The starting design was a 70-residue minibinder with two helices, directed against the large ribosomal subunit protein bL25 from Bacillaceae.

Target sequence: MSTVLSAKSRTSERRSQLSDVRNQGNIPAVVYGYRVENTPITINSAEFLKTMREVGRNGVISLDLEGKKLNVLLHEYQEDPLRKEVIHADFLVVDMSVEIEASVRVELSEDAVGVKSGGVLQTLLHELSVTAIPDEIPEVIHLDIANLDIGESLTVGEIRNQFSCKINHEDDEPIANIQPPRTEEEDPDGGVREENPSEDNGDPVENV

Starting binder sequence: GYERYYRKVKRINRKAQEIIEELYEVFDELPPGSPEAQEVYKILVKLFLISRDIYILKEELKDEAEEERR

In silico complex, binder last:
């Protein structure tokens, strides 16, 4: 279910008032979107952090704006890089019955056979764009790469059927691949390359 | 100065809201859940994000204009 986050309207964007908001342990924020006007609000910082731990980056939040309940997604937030404190947040009000696009983080679940054989994992997509009803947006997409060997790629088409949400990528778009070990410079190839140690190169490497 | 830019962007912000309101009229007249209603909603979501950016720019220009008066 949605986690409730309390908010108050604020009337000014002046720097001194924003500073006062933050000094009182609160975050200045903006709510906007489905059937709401852009509304500056204040939320409690500790409540915000608790909410984020409970629902995650893509979770639906029930924002209680002075008695009015709004279904929102966290669209963006700004963090002080030195203090790791949130200094501003954006909330997009959504219609819970209509699909919306979101970016969802990709996690690759275990070492591939190609990596165990000395290959190098290259991640080409760290996030996937998906379309789903807000309640159905996954927090993370876990992908199994155990059977991926040197020279192979995992594509969107190979994983698309594992998920009920729409994945907004072409089937042939690669997510990850396993590259040959970099200790070979391909010097002797072409097949066989010259002894130039700067990699042009000289060893019988299986290209490929 | 910045007061001129603030006034222009404030007006643009209001126009963006007017466009959104007219699209709501179209959305409300379409059969709920129809492919056409879904397309209008996708356009509305893009406009919500643009409108938020315009609103933020308006507030930044307001702040700059106030700094110029000091």
């Amino acid at each position: 279910m949605s986690t409730v986050l309390s908010a108050k309207s604020r009337t000014s964007e002046r720097r001194s008032q924003l500073s006062d908001v933050r000094n009182q342990g609160n975050i200045p924020a903006v709510v906007y979107g489905y059937r709401v006007e852009n509304t500056p609000i204040t939320i409690n910082s500790a409540e915000f952090l608790k909410t984020m731990r409970e629902v995650g980056r893509n979770g639906v939040i029930s924002l209680d704006l002075e008695g009015k309940k709004l279904n929102v997604l966290l669209h963006e937030y700004q963090e002080d890089p030195l203090r790791k404190e949130v200094i501003h947040a954006d909330f997009l009000v959504v219609d819970m019955s209509v699909e919306i696009e979101a970016s969802v983080r990709v996690e690759l679940s275990e070492d591939a056979v190609g990596v165990k054989s000395g290959g190098v994992l290259q991640t080409l997509l760290h996030e996937l764009s998906v379309t789903a009803i807000p309640d159905e947006i996954p927090e993370v997409i876990h992908l199994d790469i155990a059977n991926l060997d040197i020279g192979e790629s995992l594509t969107v088409g190979e994983i698309r059927n594992q998920f009920s949400c729409k994945i907004n990528h072409e089937d042939d778009e690669p997510i990850a691949n396993i590259q040959p070990p970099r200790t070979e410079e391909e010097d002797p190839d072409g097949g066989v390359r010259e002894e130039n140690p700067s990699e042009d190169n000289g060893d019988p490497v299986e290209n490929v | 100065g910045y007061e001129r830019y603030y006034r222009k962007v404030k007006r643009i912000n209001r126009k963006a809201q007017e466009i959104i309101e007219e699209l709501y009229e179209v959305f409300d007249e379409l059969p709920p859940g129809s492919p056409e209603a879904q397309e209008v909603y996708k356009i509305l979501v893009k406009l919500f994000l643009i409108s938020r950016d315009i609103y933020i720019l308006k507030e930044e220009l307001k702040d700059e204009a106030e700094e110029e008066r000091r």

The binder's second helix supplied most of the interface, laying Phe48, Leu49 and Arg52 across target strands that carry Tyr32, His75, Asp90 and Leu92. From its first helix, Tyr24 and Asp28 reached the target loop containing Tyr34 and Arg35. All structures and effects described here were computed by a predictive model, not measured. Each step mutated the working design, meaning the best binder found up to that point.

## Step 1: Gln38Met/Leu49Ile/Arg52Gln/Tyr55Arg

Binder Gln38 grazed target Val98 and Glu99, Leu49 lay against Tyr32 and His75, Arg52 formed salt bridges with Glu76 and Asp90, and Tyr55 rested on Asn38 and Pro40. For this binder, the four mutations were predicted to hinder binding severely, and they were discarded. The variant could not be placed reliably on the target, and no single mutation could be blamed.

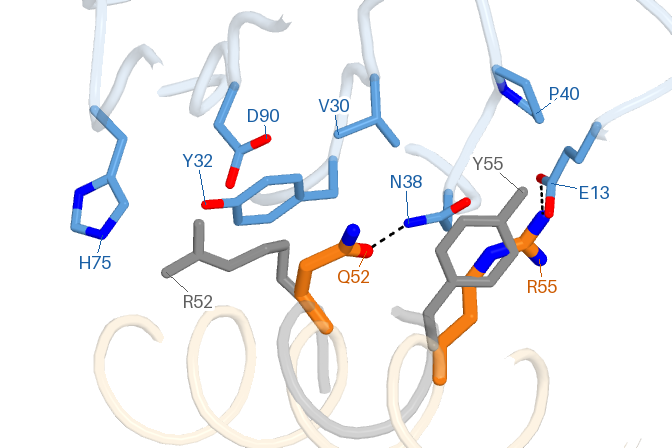
Arg52Gln and Tyr55Arg near target Tyr32, Asn38 and Asp90, with old side chains gray, new ones orange and target residues blue. In every panel, a dashed line is a polar contact in that particular model; the text counts only contacts that most of the models share.

## Step 2: Asp63Met

Asp63, late in the binder's second helix, had no stable partner. In the Asp63Met variant, predicted recognition of the target improved, and it became the working design. Methionine packed against target Ser12, Arg14 and Arg15, while binder Glu64 gained a salt bridge to that same Arg15. The longer, nonpolar side chain probably reached surface that aspartate could not cover.

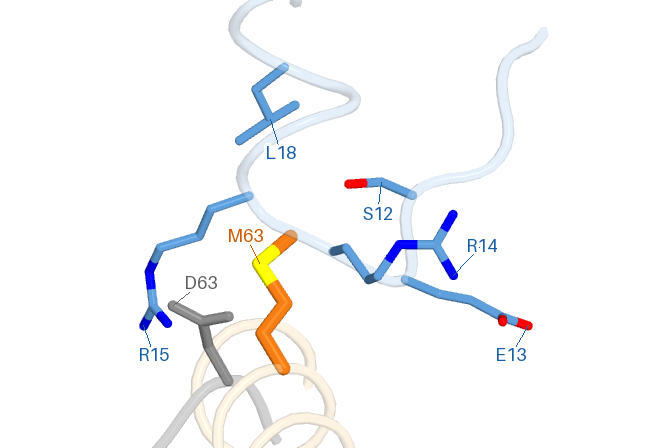
Asp63Met beside target Ser12, Arg14 and Arg15.

## Step 3: Tyr24Glu/Phe48Trp

Binder Tyr24 lay on target Tyr34 and Arg35, and Phe48 covered Gly33, Tyr34 and Leu92. What the pair did to modelled binding was strengthen it, and both mutations were kept.

Trp48 retained the packing and added a hydrogen bond to the backbone of target Gly33, plausibly a benefit of the indole NH that phenylalanine lacks. Glu24 preserved a hydrogen bond to the backbone of target Arg35, and binder Phe27 now met target Tyr34. This step alone could not divide the credit.

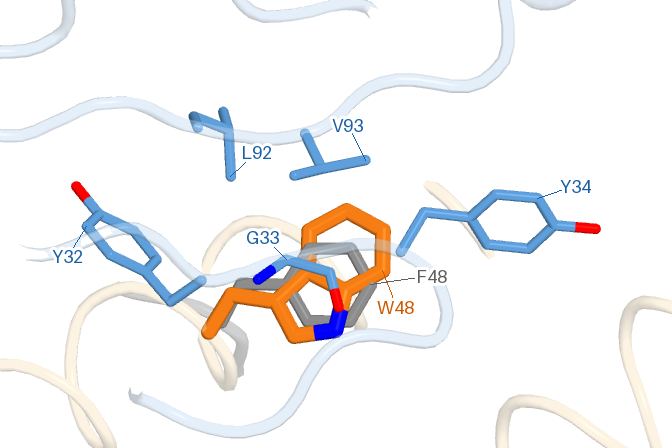
Phe48Trp among target Gly33, Tyr34 and Leu92.

## Step 4: Asp28Lys/Glu67Gln

Binder Asp28 hydrogen-bonded to target Tyr34 and paired with Arg35, while Glu67 paired with target Arg15. The variant was flagged as probably far looser in predicted binding than the working design, and was dropped. Lys28 put a positive charge beside Arg35, and Gln67 held Arg15 by a hydrogen bond alone. Two lost salt bridges and a new repulsion offered a likely explanation.

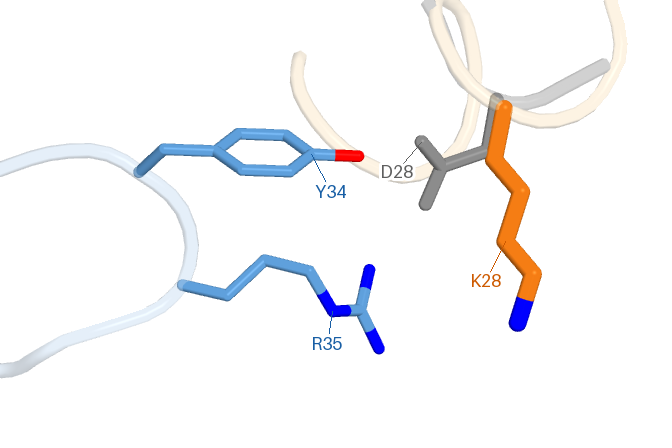
Asp28Lys next to target Tyr34 and Arg35.

## Step 5: Ser51Tyr/Glu67Ala

Binder Ser51 hydrogen-bonded to target Asn38, and Glu67 formed a salt bridge with target Arg15. The computed outcome was a binder likely much looser than the working design, which stood. Tyr51 merely packed on Asn38, Ala67 made no lasting contact, and binder Trp48 lost its bond to target Gly33. The bulky tyrosine may have shifted the helix, compounding the loss of charge.

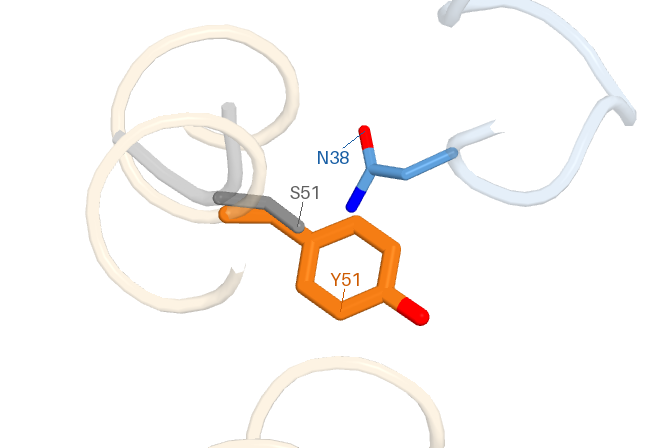
Ser51Tyr beside target Asn38.

## Step 6: Lys62Arg

Binder Lys62 donated a hydrogen bond to the backbone of target Ser12. The Lys62Arg variant was predicted to engage the target about as strongly as the working design did, and was not adopted. Arginine packed on Ser12 and bonded to the neighboring Glu13 backbone, while binder Met63 lost touch with target Ser12 and Leu18. The exchange appeared roughly even.

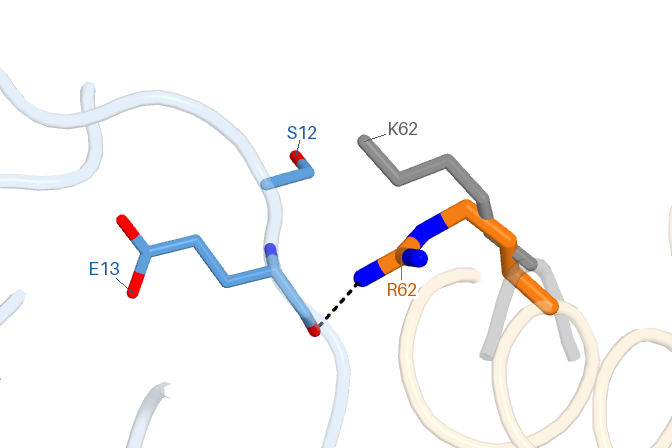
Lys62Arg beside target Ser12 and Glu13.

## Step 7: Asp28Ser/Tyr41Phe/Arg52Met/Tyr55Asp

Binder Asp28 held target Tyr34 and Arg35, Tyr41 met Asp95 and Val98, Arg52 met Tyr32 and Asp90, and Tyr55 lay on Val30 and Asn38. For this binder, the set was predicted to hinder binding greatly, and it was rejected. No dependable bound arrangement emerged, so the contacts could not reveal which loss mattered.

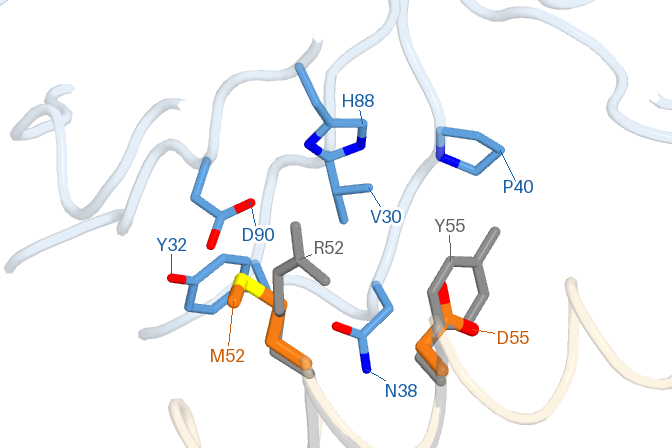
Arg52Met and Tyr55Asp, superimposed on the earlier design's pose, near target Val30, Tyr32, Asn38 and Asp90.

## Step 8: Ile56Tyr

Binder Ile56 made no consistent contact with the target. In the Ile56Tyr variant, computed recognition was about equal to that of the working design, so isoleucine stayed. Tyrosine reached target Val30 and His88 and hydrogen-bonded to Asp90. However, binder Lys62 and Met63 lost contacts with target Ser12, and Met63 with Leu18, which may have offset the gain.

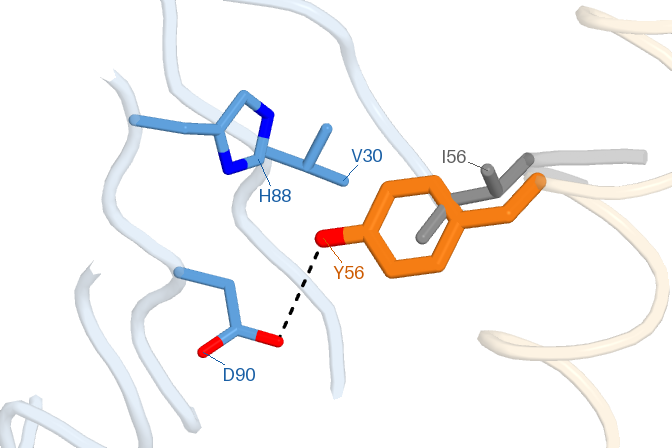
Ile56Tyr facing target Val30, His88 and Asp90.

## Step 9: Trp48Leu

Binder Trp48 covered target Gly33, Tyr34 and Leu92 and bonded to the Gly33 backbone. What Trp48Leu did to predicted binding was weaken it, and tryptophan was retained. Leucine touched only Gly33. New contacts from binder Glu24 and Leu44 to the same target loop did not compensate, suggesting that this site favored a broad ring with a hydrogen bond donor.

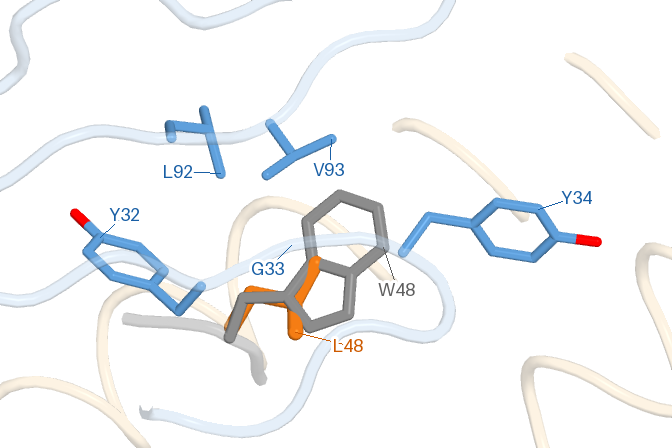
Trp48Leu among target Gly33, Tyr34 and Leu92.

## Step 10: Tyr55Phe/Glu67Leu

Binder Tyr55 rested on target Val30 and Asn38, and Glu67 paired with target Arg15. The prediction marked this variant as probably looser than the working design, and it was set aside. Phe55 still packed, now on target Asn38 and Pro40, but Leu67 found no partner, and binder Lys62 and Met63 lost contacts. Removing the salt bridge may have loosened this end of the helix, although the missing tyrosine hydroxyl could also have contributed.

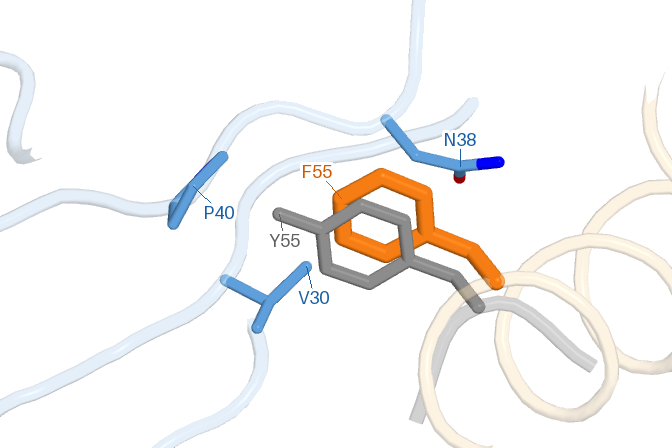
Tyr55Phe near target Val30, Asn38 and Pro40.

## Step 11: Phe27His/Ser51Asp/Arg52His/Tyr55Gln

Binder Phe27 leaned on target Tyr34 and Val98, Ser51 and Tyr55 shared Asn38, and Arg52 engaged Tyr32 and Asp90. For this binder, the combination was computed to hinder binding sharply, and the working design was unchanged. The variant's position on the target was uncertain. As in steps 1 and 7, binder positions 52 and 55 had changed together, though always alongside other mutations.

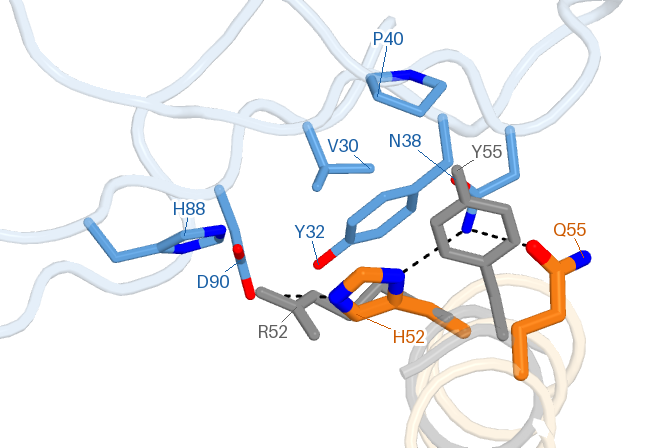
Arg52His and Tyr55Gln near target Val30, Tyr32, Asn38 and Asp90.

## Step 12: Glu25Asp/Leu49His/Ile56Tyr/Lys62Arg

Binder Glu25 and Ile56 lacked stable partners, Leu49 lay on target Tyr32 and His75, and Lys62 bonded to the backbone of target Ser12. This variant was predicted to engage the target more strongly than the working design did, and all four mutations were carried forward.

Asp25 formed a salt bridge with target Arg35, as did binder Glu24. His49 kept leucine's packing, reached target Leu92 and hydrogen-bonded to Tyr32. Tyr56 bonded to target His88 and Asp90, and Arg62 to the Glu13 backbone. Because Ile56Tyr and Lys62Arg had each been neutral alone, the gain probably arose from Asp25, His49 or the combination.

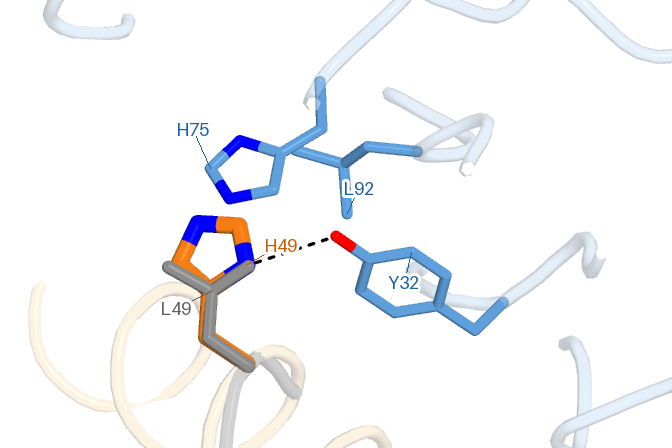
Leu49His among target Tyr32, His75 and Leu92.

## Step 13: His49Trp/Tyr56His

Binder His49 hydrogen-bonded to target Tyr32, and Tyr56 to target His88 and Asp90. For this binder, exchanging both rings was predicted to hinder binding, and neither change was kept. Trp49 packed on Tyr32 and His75 but lost the hydrogen bond and the contact with target Leu92. His56 bonded only to Asp90. Ring size and the placement of polar atoms probably mattered at one or both sites.

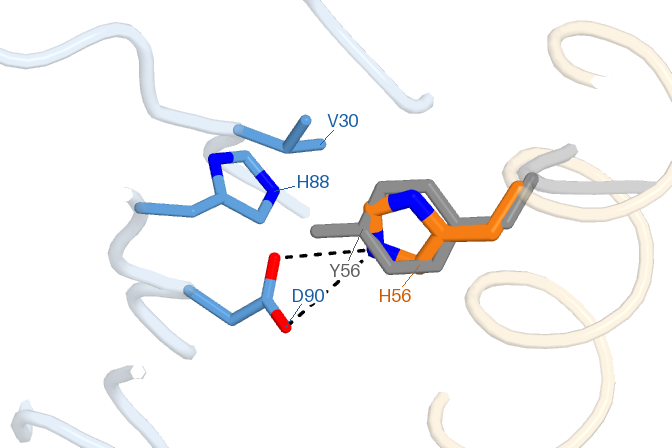
Tyr56His facing target Val30, His88 and Asp90.

## Step 14: Glu24Ile/Val45Trp/His49Val/Glu64Asp

Binder Glu24 gripped target Arg35, Val45 touched Ile100, His49 met Tyr32, His75 and Leu92, and Glu64 paired with Arg15. In this variant, modelled recognition was poorer than in the working design, which remained in place.

Trp45 spread onto target Leu92 and Val94, and Asp64 kept its salt bridge. Ile24, however, could only pack against target Tyr34 and Arg35, and Val49 reached just His75. The lost polar interactions may have outweighed the added nonpolar contact.

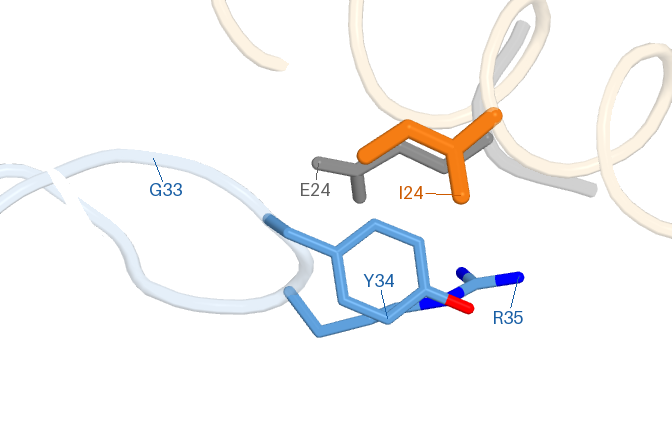
Glu24Ile beside target Gly33, Tyr34 and Arg35.

## Step 15: Arg52Asn

Binder Arg52 packed on target Tyr32, hydrogen-bonded to His75 and formed salt bridges with Glu76 and Asp90. What Arg52Asn did to predicted binding was leave it about as it was, and arginine stayed. Asparagine still touched Tyr32 and found a hydrogen bond to target Asn38. The salt bridges thus seemed dispensable in this background, perhaps because pairing charges also carries the cost of stripping away their water.

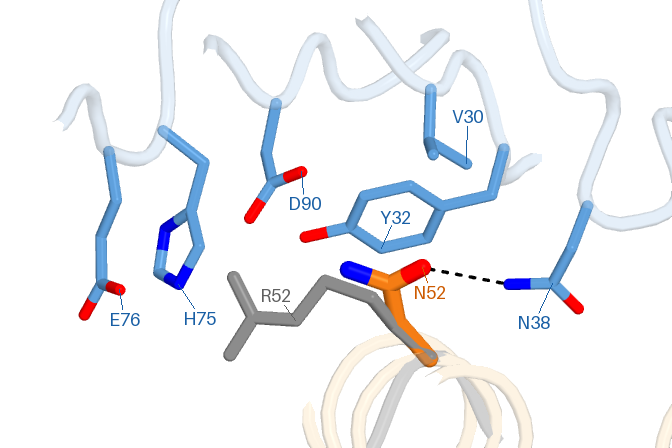
Arg52Asn among target Tyr32, Asn38, Glu76 and Asp90.

## Step 16: Glu21Arg/Trp48Leu

Binder Glu21 sat near the like charge of target Glu37, while Trp48 spanned target Tyr32, Gly33, Tyr34 and Leu92. The pair was flagged as probably looser in computed binding than the working design, and was discarded. Arg21 formed a salt bridge with Glu37, but Leu48 gave up Tyr34, Leu92 and the bond to Gly33. Given step 9, leucine was the likely cause, and the new charge pair did not rescue it.

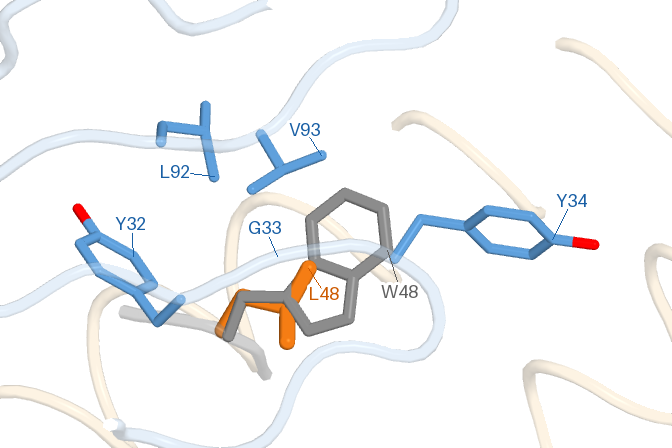
Trp48Leu near target Tyr32, Gly33, Tyr34 and Leu92.

## Step 17: Trp48Phe/His49Leu/Tyr56Phe/Met63Glu

Binder Trp48 hydrogen-bonded to target Gly33, His49 to Tyr32, and Tyr56 to His88 and Asp90, while Met63 lay against target Arg15. The predicted outcome was a binder likely looser than the working design, and it was not adopted. Phe48, Leu49 and Phe56 retained much of the packing but none of those hydrogen bonds. Their loss plausibly outweighed the salt bridge that Glu63 made with Arg15.

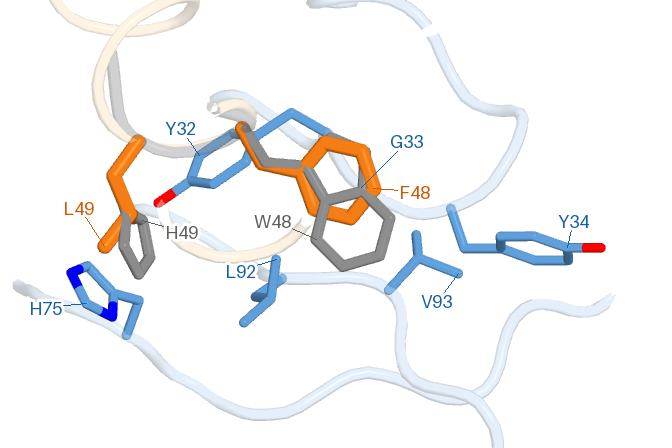
Trp48Phe and His49Leu near target Tyr32, Gly33, His75 and Leu92.

## The resulting design

The best design overall was the one from step 12, with predicted binding far better than at the start. It carried Tyr24Glu, Glu25Asp, Phe48Trp, Leu49His, Ile56Tyr, Lys62Arg and Asp63Met.

Final binder sequence: GYERYYRKVKRINRKAQEIIEELEDVFDELPPGSPEAQEVYKILVKLWHISRDIYYLKEELRMEAEEERR

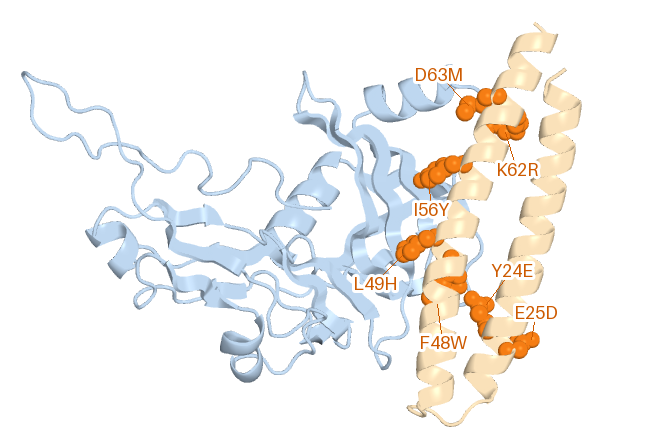
The whole final complex, with the target pale blue, the binder pale orange and side chains that differ from the start as orange spheres.

At the center of the interface, the predictions favored rings that both pack and hydrogen-bond. Binder Trp48, over target Gly33, Tyr34 and Leu92, had the clearest support. His49 against target Tyr32 and Tyr56 against target His88 and Asp90 were favored only in combinations. Nearby, the preferred designs kept a small polar Ser51 and an aromatic Tyr55 against target Asn38, while binder position 52 accepted either arginine or asparagine.

At the edges, the predictions favored acidic side chains around two target arginines: binder positions 24, 25 and 28 around Arg35, and 60, 64 and 67 around Arg15. Binder position 63 was an exception, where methionine did better than aspartate.

The predictions argued most directly against leucine at binder position 48. With less certainty, since these changes came in groups, they also disfavored a positive charge at 28, a bulky residue at 51, loss of the acid at 67, replacing 52 and 55 together, and stripping the central rings of their hydrogen-bonding groups.